# Side-chain substitutions in a minibinder for an Lpp-LpqN domain protein

An arginine projects from a β-strand of the target, an Lpp-LpqN domain-containing protein from Actinomycetes, beside a patch rich in alanine and valine. A 63-residue minibinder with three helices is modeled against this surface. All structures and binding effects described here are computed, and none has been tested by experiment.

Target sequence: MSTDEIRAIELLSRVSYGRVATSMRAMPFVAPARHIVADGRVLLRLHRGLGYHRACNGSVVAYGADNFSSGSANLWSVQFTGTAEIVEPTAEELAEFGTEPELVDGEAFDPVYMRIEPQFVTVHALDYASETPGTRPAPHSVRRHLHHVA

Starting binder: SHMTRAELYMEALKSFFRRFAMGTAKGLREGEVTYDEVEAYVREEFSEVDADAFLEALDEAMQ

The predicted pose of the binder on its target:
């Protein structure tokens, strides 16, 4: 695994939810997903009744997660692509997924699991280290990157 | 020019959607879908922030 892949897997292990995206014809599908990390791979738990597994199975998907809701000053975002495949998780992996919802949109939860091997990984670090307490964040190096490169 | 935390998050999310927005842009140019159909779909199916990010990425891809 590359350095970025190692970092992304480590960051993904810190959160429980992300979003999976794929296309069907010209329309994007995006779904929230509960994920775990196992053996350098990402496993997803989806509700079968929503049909997202059919859109994703055997397809190249994007998966993304972040810690933006955490309140942390050290924000990050990870995204990657990979082929998604329906799998049966091990008993250990099932235990790591943990508690299931009872209902999804009024329907009894019916889990289906998918595995994605990360490829083409991108990690964004969003640093607010110059922030003054009690005020809005001060601009910093991102300004130079976005404007002076152009 | 300075970017806020919200603006940086939006750019990361647009980056996530960029490849899919490029695919939708191709569909728009080829007449497979209309912008109104795409917008109605994403507004119904995505969260507000995801829909905003995708549609911004789509608008950029259509330029």
């Amino acid at each position: 695994m590359s350095t970025d892949e190692i970092r992304a897997i480590e960051l993904l292990s810190r959160v429980s939810y992300g979003r999976v995206a794929t296309s069907m014809r010209a329309m994007p599908f995006v779904a929230p997903a509960r994920h775990i990390v196992a053996d350098g791979r990402v496993l997803l738990r989806l509700h079968r009744g929503l049909g997202y597994h059919r859109a994703c199975n055997g397809s190249v998907v994007a998966y993304g997660a972040d810690n933006f809701s955490s309140g942390s000053a050290n924000l990050w975002s990870v995204q990657f692509t990979g082929t998604a495949e329906i799998v049966e998780p091990t008993a250990e992996e099932l235990a790591e997924f943990g508690t299931e919802p009872e209902l999804v949109d009024g329907e009894a939860f019916d889990p289906v699991y998918m595995r994605i091997e990360p490829q083409f990984v991108t990690v964004h670090a969003l640093d607010y280290a110059s922030e003054t307490p009690g005020t809005r964040p001060a601009p910093h190096s991102v300004r130079r990157h976005l404007h002076h490169v152009a | 020019s300075h970017m806020t935390r919200a603006e940086l998050y939006m750019e990361a999310l647009k980056s996530f959607f960029r490849r899919f927005a490029m695919g939708t842009a191709k569909g728009l140019r080829e007449g497979e879908v209309t912008y109104d159909e795409v917008e109605a779909y994403v507004r119904e199916e995505f969260s507000e922030v995801d829909a905003d990010a995708f549609l911004e990425a789509l608008d950029e891809a259509m330029q």

Binder helix 1 lies across the target's strands, while helix 2 and the following loop meet target M27 through V30. From helix 3, D50 pairs with the arginine, target R19. Each trial is compared with the parent sequence, the best design up to that point.

## Trial 1: R19->V

Computed binding goes up with binder R19->V, which enters the parent sequence. Both side chains touch target T81 from helix 1, so a compact, uncharged residue may suit this spot better. Elsewhere, binder R5 gains a hydrogen bond to the target F68 backbone and L8 reaches target F68 and H124, while binder L13 leaves target R19 and F16 loses its backbone hydrogen bond to target Q79.

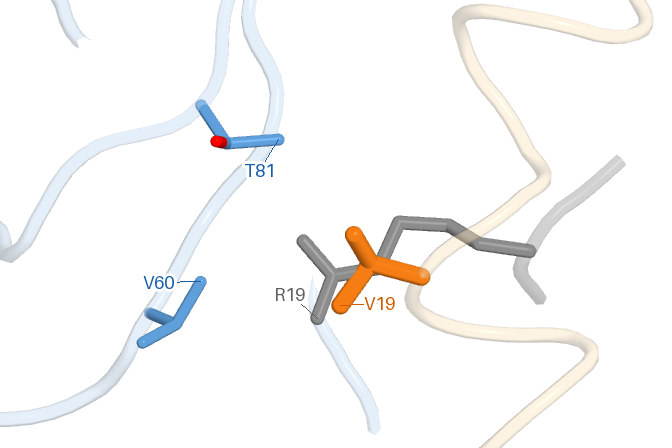
Binder R19->V near target V60 and T81, with the old side chain gray, the new one orange and target residues blue. Throughout, dashed lines are the polar contacts of just the one model drawn; only those that persist from model to model count as bonds in the text.

## Trial 2: L8->I and F16->W

Predicted affinity is far lower with L8->I and F16->W. In the parent's helix 1, L8 rests against target F68 and H124 through L126, and F16 covers target R19, A21, V30 and A62 through G64. The variant has no reliable placement. Tryptophan may be too bulky, or isoleucine may branch too near the backbone.

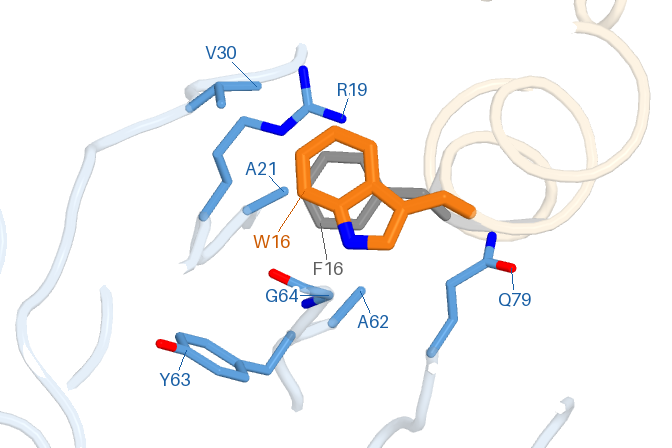
Binder F16->W with target R19, A21, A62 and Q79.

## Trial 3: Y41->T and F54->L

Together, Y41->T and F54->L underperform badly in silico. Y41, on helix 2, lies against target M27 and P28 and hydrogen-bonds to the P28 backbone, while helix 3's F54 meets the same proline. Aromatic rings pack well against proline, so removing them could explain why the variant finds no convincing position.

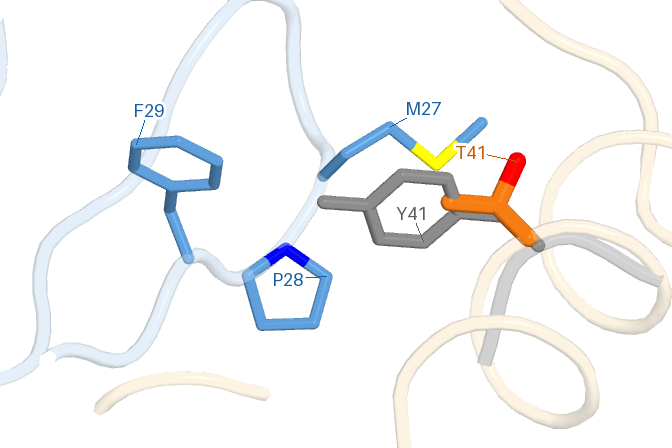
Binder Y41->T, overlaid on the parent's pose, beside target M27, P28 and F29.

## Trial 4: A12->Q, V38->I and D50->Q

The predicted effect of A12->Q, V38->I and D50->Q is strongly negative. In the parent, helix 1's A12 grazes target S77 and Q79, helix 2's V38 touches target M27, and D50 forms a salt bridge with target R19. The new contacts are uncertain, but crowding at position 12 and the lost negative charge are both plausible causes.

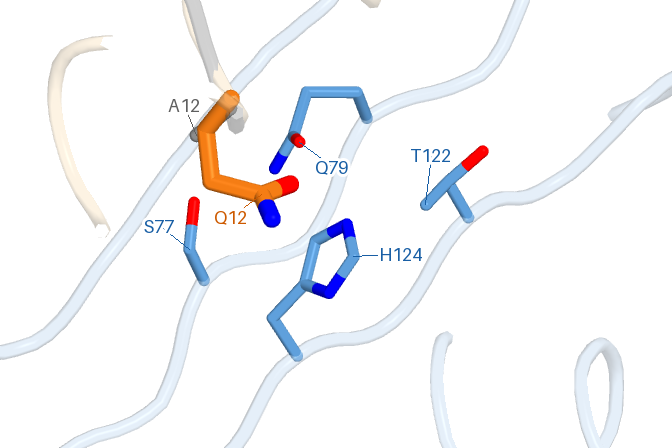
Binder A12->Q, placed in the parent's pose, near target S77, Q79 and H124.

## Trial 5: S15->N and Y41->R

S15->N with Y41->R is predicted to destabilize the complex severely. The parent's S15 contacts target Q79 from helix 1, and Y41 covers the nonpolar target M27 and P28. No dependable binding mode emerges. A flexible, charged arginine may replace the ring poorly, though asparagine could also weaken the helix.

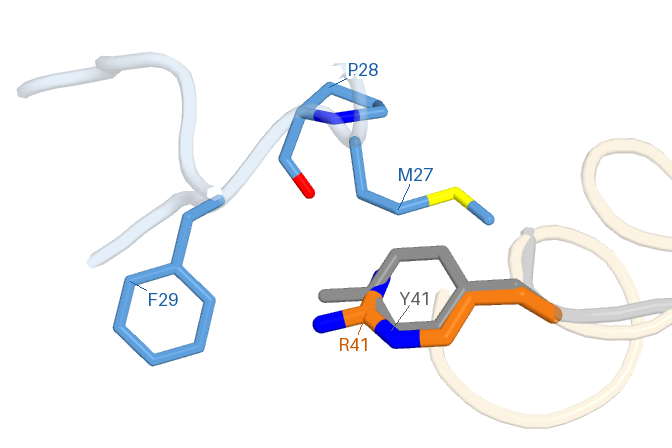
Binder Y41->R, superimposed on the parent's pose, with target M27, P28 and F29.

## Trial 6: S15->N, F16->A and D50->E

Computed binding drops steeply with S15->N, F16->A and D50->E, and the binder's position becomes unclear. Alanine removes the ring that covers target A21 and A62, probably leaving a gap. The other substitutions lengthen the side chains facing target Q79 and R19 and may share the blame.

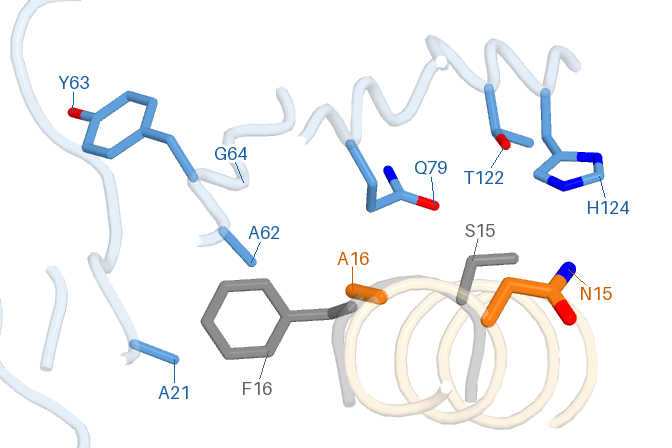
Binder F16->A and S15->N, laid onto the parent's pose, near target A21, A62, Q79 and H124.

## Trial 7: F16->Y and Y41->M

With F16->Y and Y41->M, predicted affinity is much lower. Tyrosine adds a hydroxyl that may be costly to bury near target A21 and A62, and methionine cannot donate Y41's side-chain hydrogen bond to target P28. Without a trustworthy model of the complex, both explanations remain tentative.

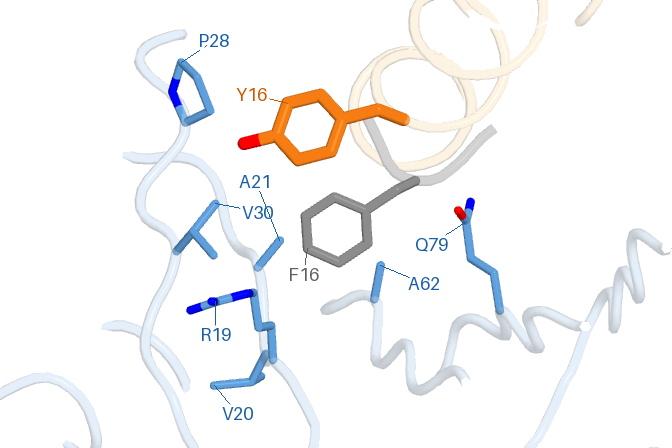
Binder F16->Y among target R19, A21, V30 and A62.

## Trial 8: F16->M, E32->W and F54->W

The combination of F16->M, E32->W and F54->W greatly underperforms in silico and yields no clear placement. The parent's loop residue E32 only brushes target A26. Losing the flat ring at position 16 or enlarging the one against target P28 could disturb packing, but the effects cannot be separated.

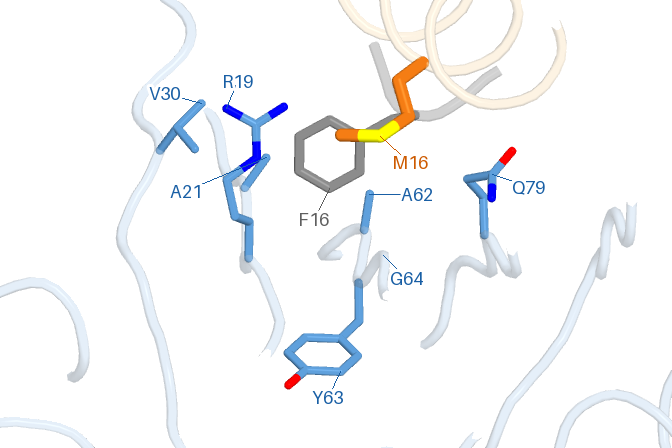
Binder F16->M, overlaid on the parent's pose, with target R19, A21 and A62 through G64.

## Trial 9: V19->Q and T24->L

V19->Q and T24->L send computed binding sharply down. In the parent's helix 1, V19 touches target T81 and T24 hydrogen-bonds to the target A26 backbone. The variant's geometry is unresolved. Leucine's lack of a hydroxyl may matter, as may the return of a long polar side chain to position 19.

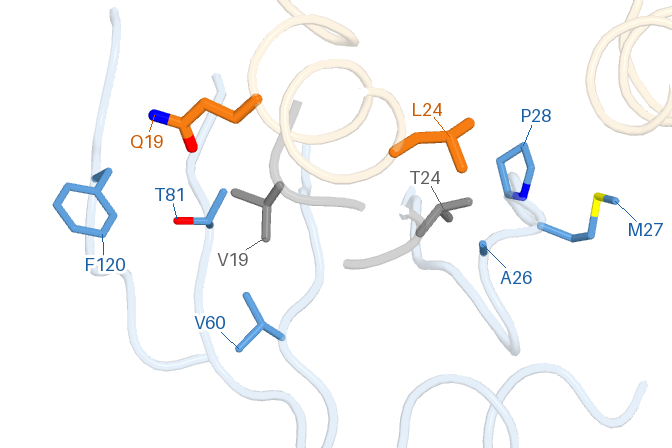
Binder T24->L and V19->Q with target A26, M27, V60 and T81.

## Trial 10: F16->L, Y41->L and V42->W

A large negative effect is predicted for F16->L, Y41->L and V42->W. Leucines replace the rings over the target's strands and its M27 and P28, while tryptophan enters helix 2 where valine just reaches target P28. No credible arrangement results, which suggests that shape matters as well as hydrophobicity.

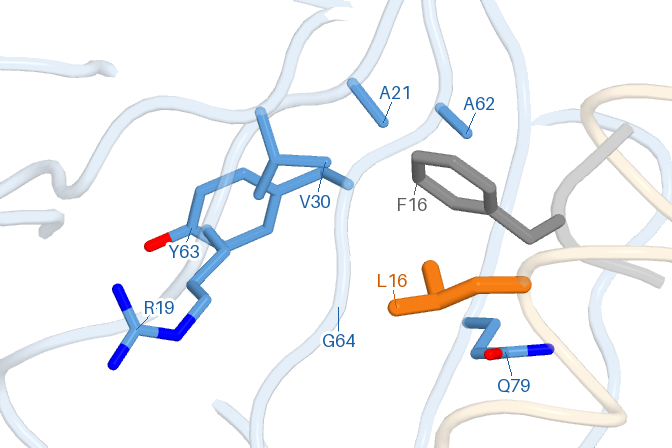
Binder F16->L facing target A21, V30, A62 and Q79.

## Trial 11: F46->V

On its own, F46->V makes predicted affinity far lower. F46 extends from the loop after helix 2 onto target P28 and V30, and with valine the binder no longer docks convincingly. The shorter side chain probably cannot span that nonpolar surface, although the ring may also support the binder's own fold.

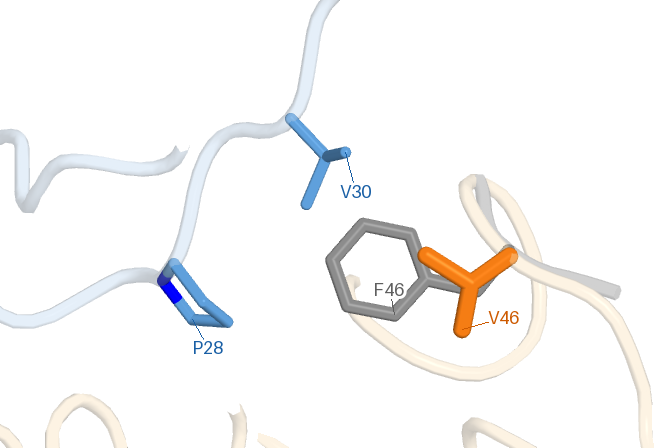
Binder F46->V, set in the parent's pose, beside target P28 and V30.

## Trial 12: L8->Y and F54->L

L8->Y and F54->L are predicted to destabilize the complex greatly, leaving its contacts undefined. Tyrosine brings a polar tip to the site L8 occupies beside target F68 and L126, and leucine removes a ring from target P28. Trial 3 also contains F54->L, which casts suspicion on it without isolating it.

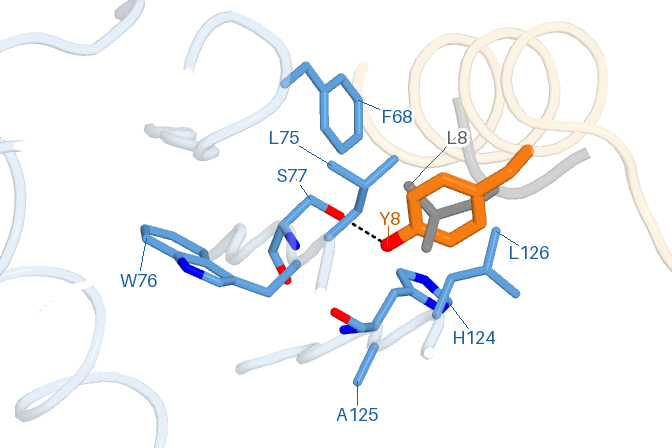
Binder L8->Y near target F68, L75, H124 and L126.

## Trial 13: R5->W, F17->Y and E32->G

Computed binding falls a long way with R5->W, F17->Y and E32->G. In the parent's helix 1, R5 hydrogen-bonds to the target F68 backbone and lies along target L75, while F17 touches target V30. The variant cannot be placed reliably. Losing the arginine, burying a hydroxyl or loosening the loop with glycine could each contribute.

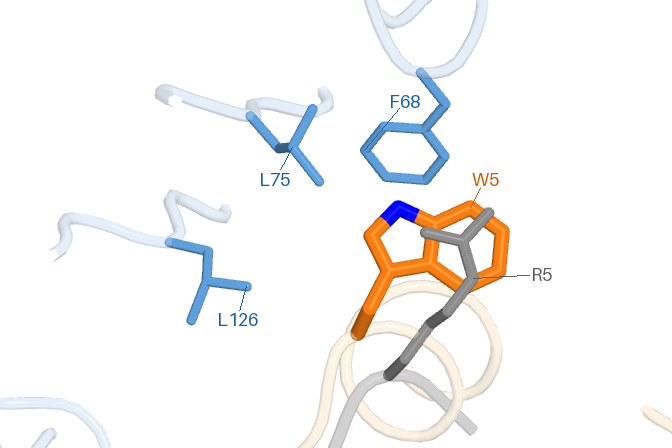
Binder R5->W with target F68, L75 and L126.

## Trial 14: L8->F and Y9->I

Predicted affinity is far higher with L8->F and Y9->I, and both join the parent sequence. F8 keeps leucine's partners, I9 keeps tyrosine's contact with target F68, and both now reach target L75. Binder R5 gains a hydrogen bond to the target S72 backbone and A12 meets target H124, while S15 and F16 lose packing against target Q79 and V30, respectively. Fuller nonpolar coverage around target L75 may explain the pair's advantage.

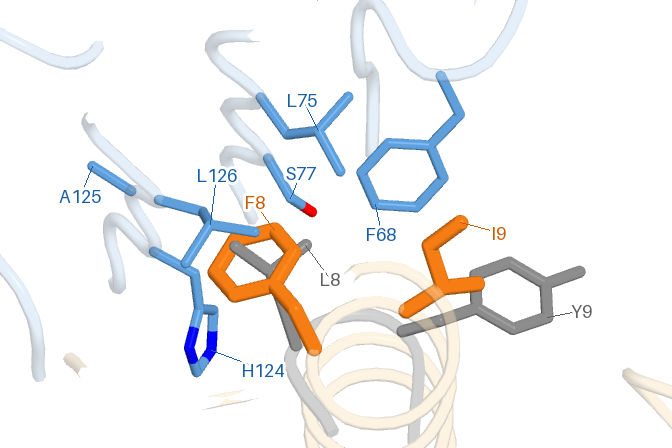
Binder L8->F and Y9->I with target F68, L75 and H124 through L126.

## Trial 15: F16->K

F16->K underperforms by a wide margin in silico. The parent's backbone hydrogen bond to target Q79 survives, but the ring's packing on the strands disappears and lysine's positive charge lands close to target R19. Binder A12 and V33 also lose contact with target H124 and A26, respectively. Repulsion and lost nonpolar packing probably act together.

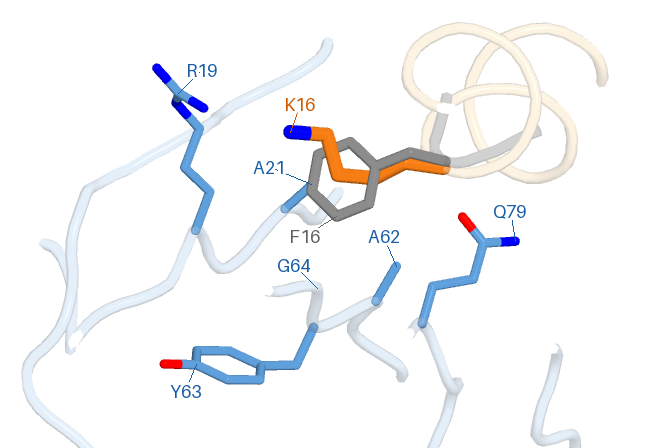
Binder F16->K near target R19, A21, A62 and Q79.

## Trial 16: F20->A, G27->Y and V38->I

F20->A, G27->Y and V38->I are predicted to stabilize the complex greatly, and all are carried forward. In helix 1, F20 covers target A21, T22, V61 and A62, whereas A20 touches target T22 and P28. Y27 lies against target R25 and A26, where glycine hardly makes contact, and I38 only skims valine's former partner, target M27.

Binder V19 gains target V60 and V61, and T24 settles against target A26, though S15 loses a hydrogen bond to target H124. The smaller residue may let the helix sit closer while tyrosine extends the interface, but no substitution can be credited alone.

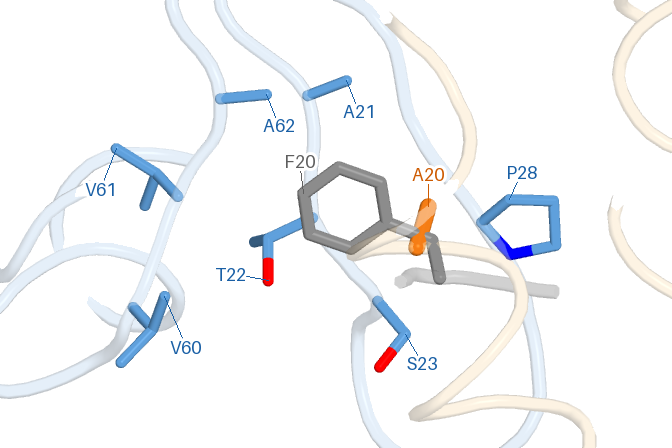
Binder F20->A with target A21, T22, P28, V61 and A62.

## Trial 17: F8->I, L13->Y and D50->V

Computed binding goes down with F8->I, L13->Y and D50->V, so the parent sequence stays. I8 retains target H124 through L126 but loses F68 and L75, and V50 gives up the salt bridge to target R19. Helix 1's Y13 rests against that arginine, which leucine only grazes. Binder R5 loses its hydrogen bond to target S72, I9 leaves target L75, and S15 switches its hydrogen bond from target Q79 to H124. The losses appear to outweigh the added packing.

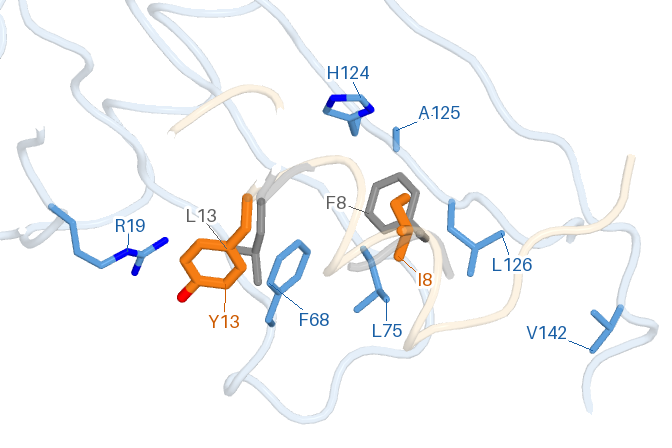
Binder F8->I and L13->Y with target R19, F68, L75 and H124.

## What the predictions favor

The best design overall carries L8->F, Y9->I, R19->V, F20->A, G27->Y and V38->I. Its predicted affinity is far higher than the starting binder's, and its interface is modeled with confidence.

Final binder: SHMTRAEFIMEALKSFFRVAAMGTAKYLREGEVTYDEIEAYVREEFSEVDADAFLEALDEAMQ

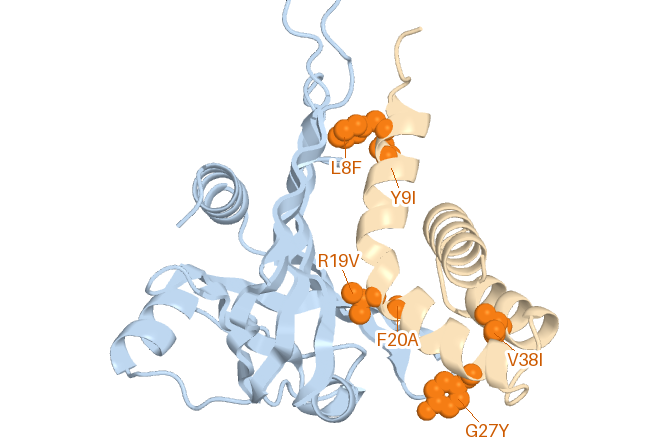
The whole final complex, with the target pale blue, the binder pale orange and side chains that differ from the start as orange spheres.

The predictions favor a largely nonpolar helix 1 across the target's strands, supported by aromatic residues around target P28. The clearest evidence comes from single substitutions: phenylalanine over lysine at binder position 16, phenylalanine over valine at 46, and valine over arginine at 19.

Other preferences rest on combined substitutions. Binder F8 and I9 together suit target F68 and L75, and a small A20 with an aromatic Y27, accompanied by I38, suits the stretch from target T22 to P28. Binder Y41 and F54 are worth keeping against that proline. So are the polar contacts of binder R5, S15, T24 and D50 with target S72, Q79, A26 and R19, respectively, although none is tested alone.

The models argue against a positive charge at binder position 16, beside target R19, and against shrinking F46. Every variant that replaces binder F16, Y41 or F54 has much lower predicted affinity, even when the replacement is hydrophobic, so the safest course is to preserve those rings.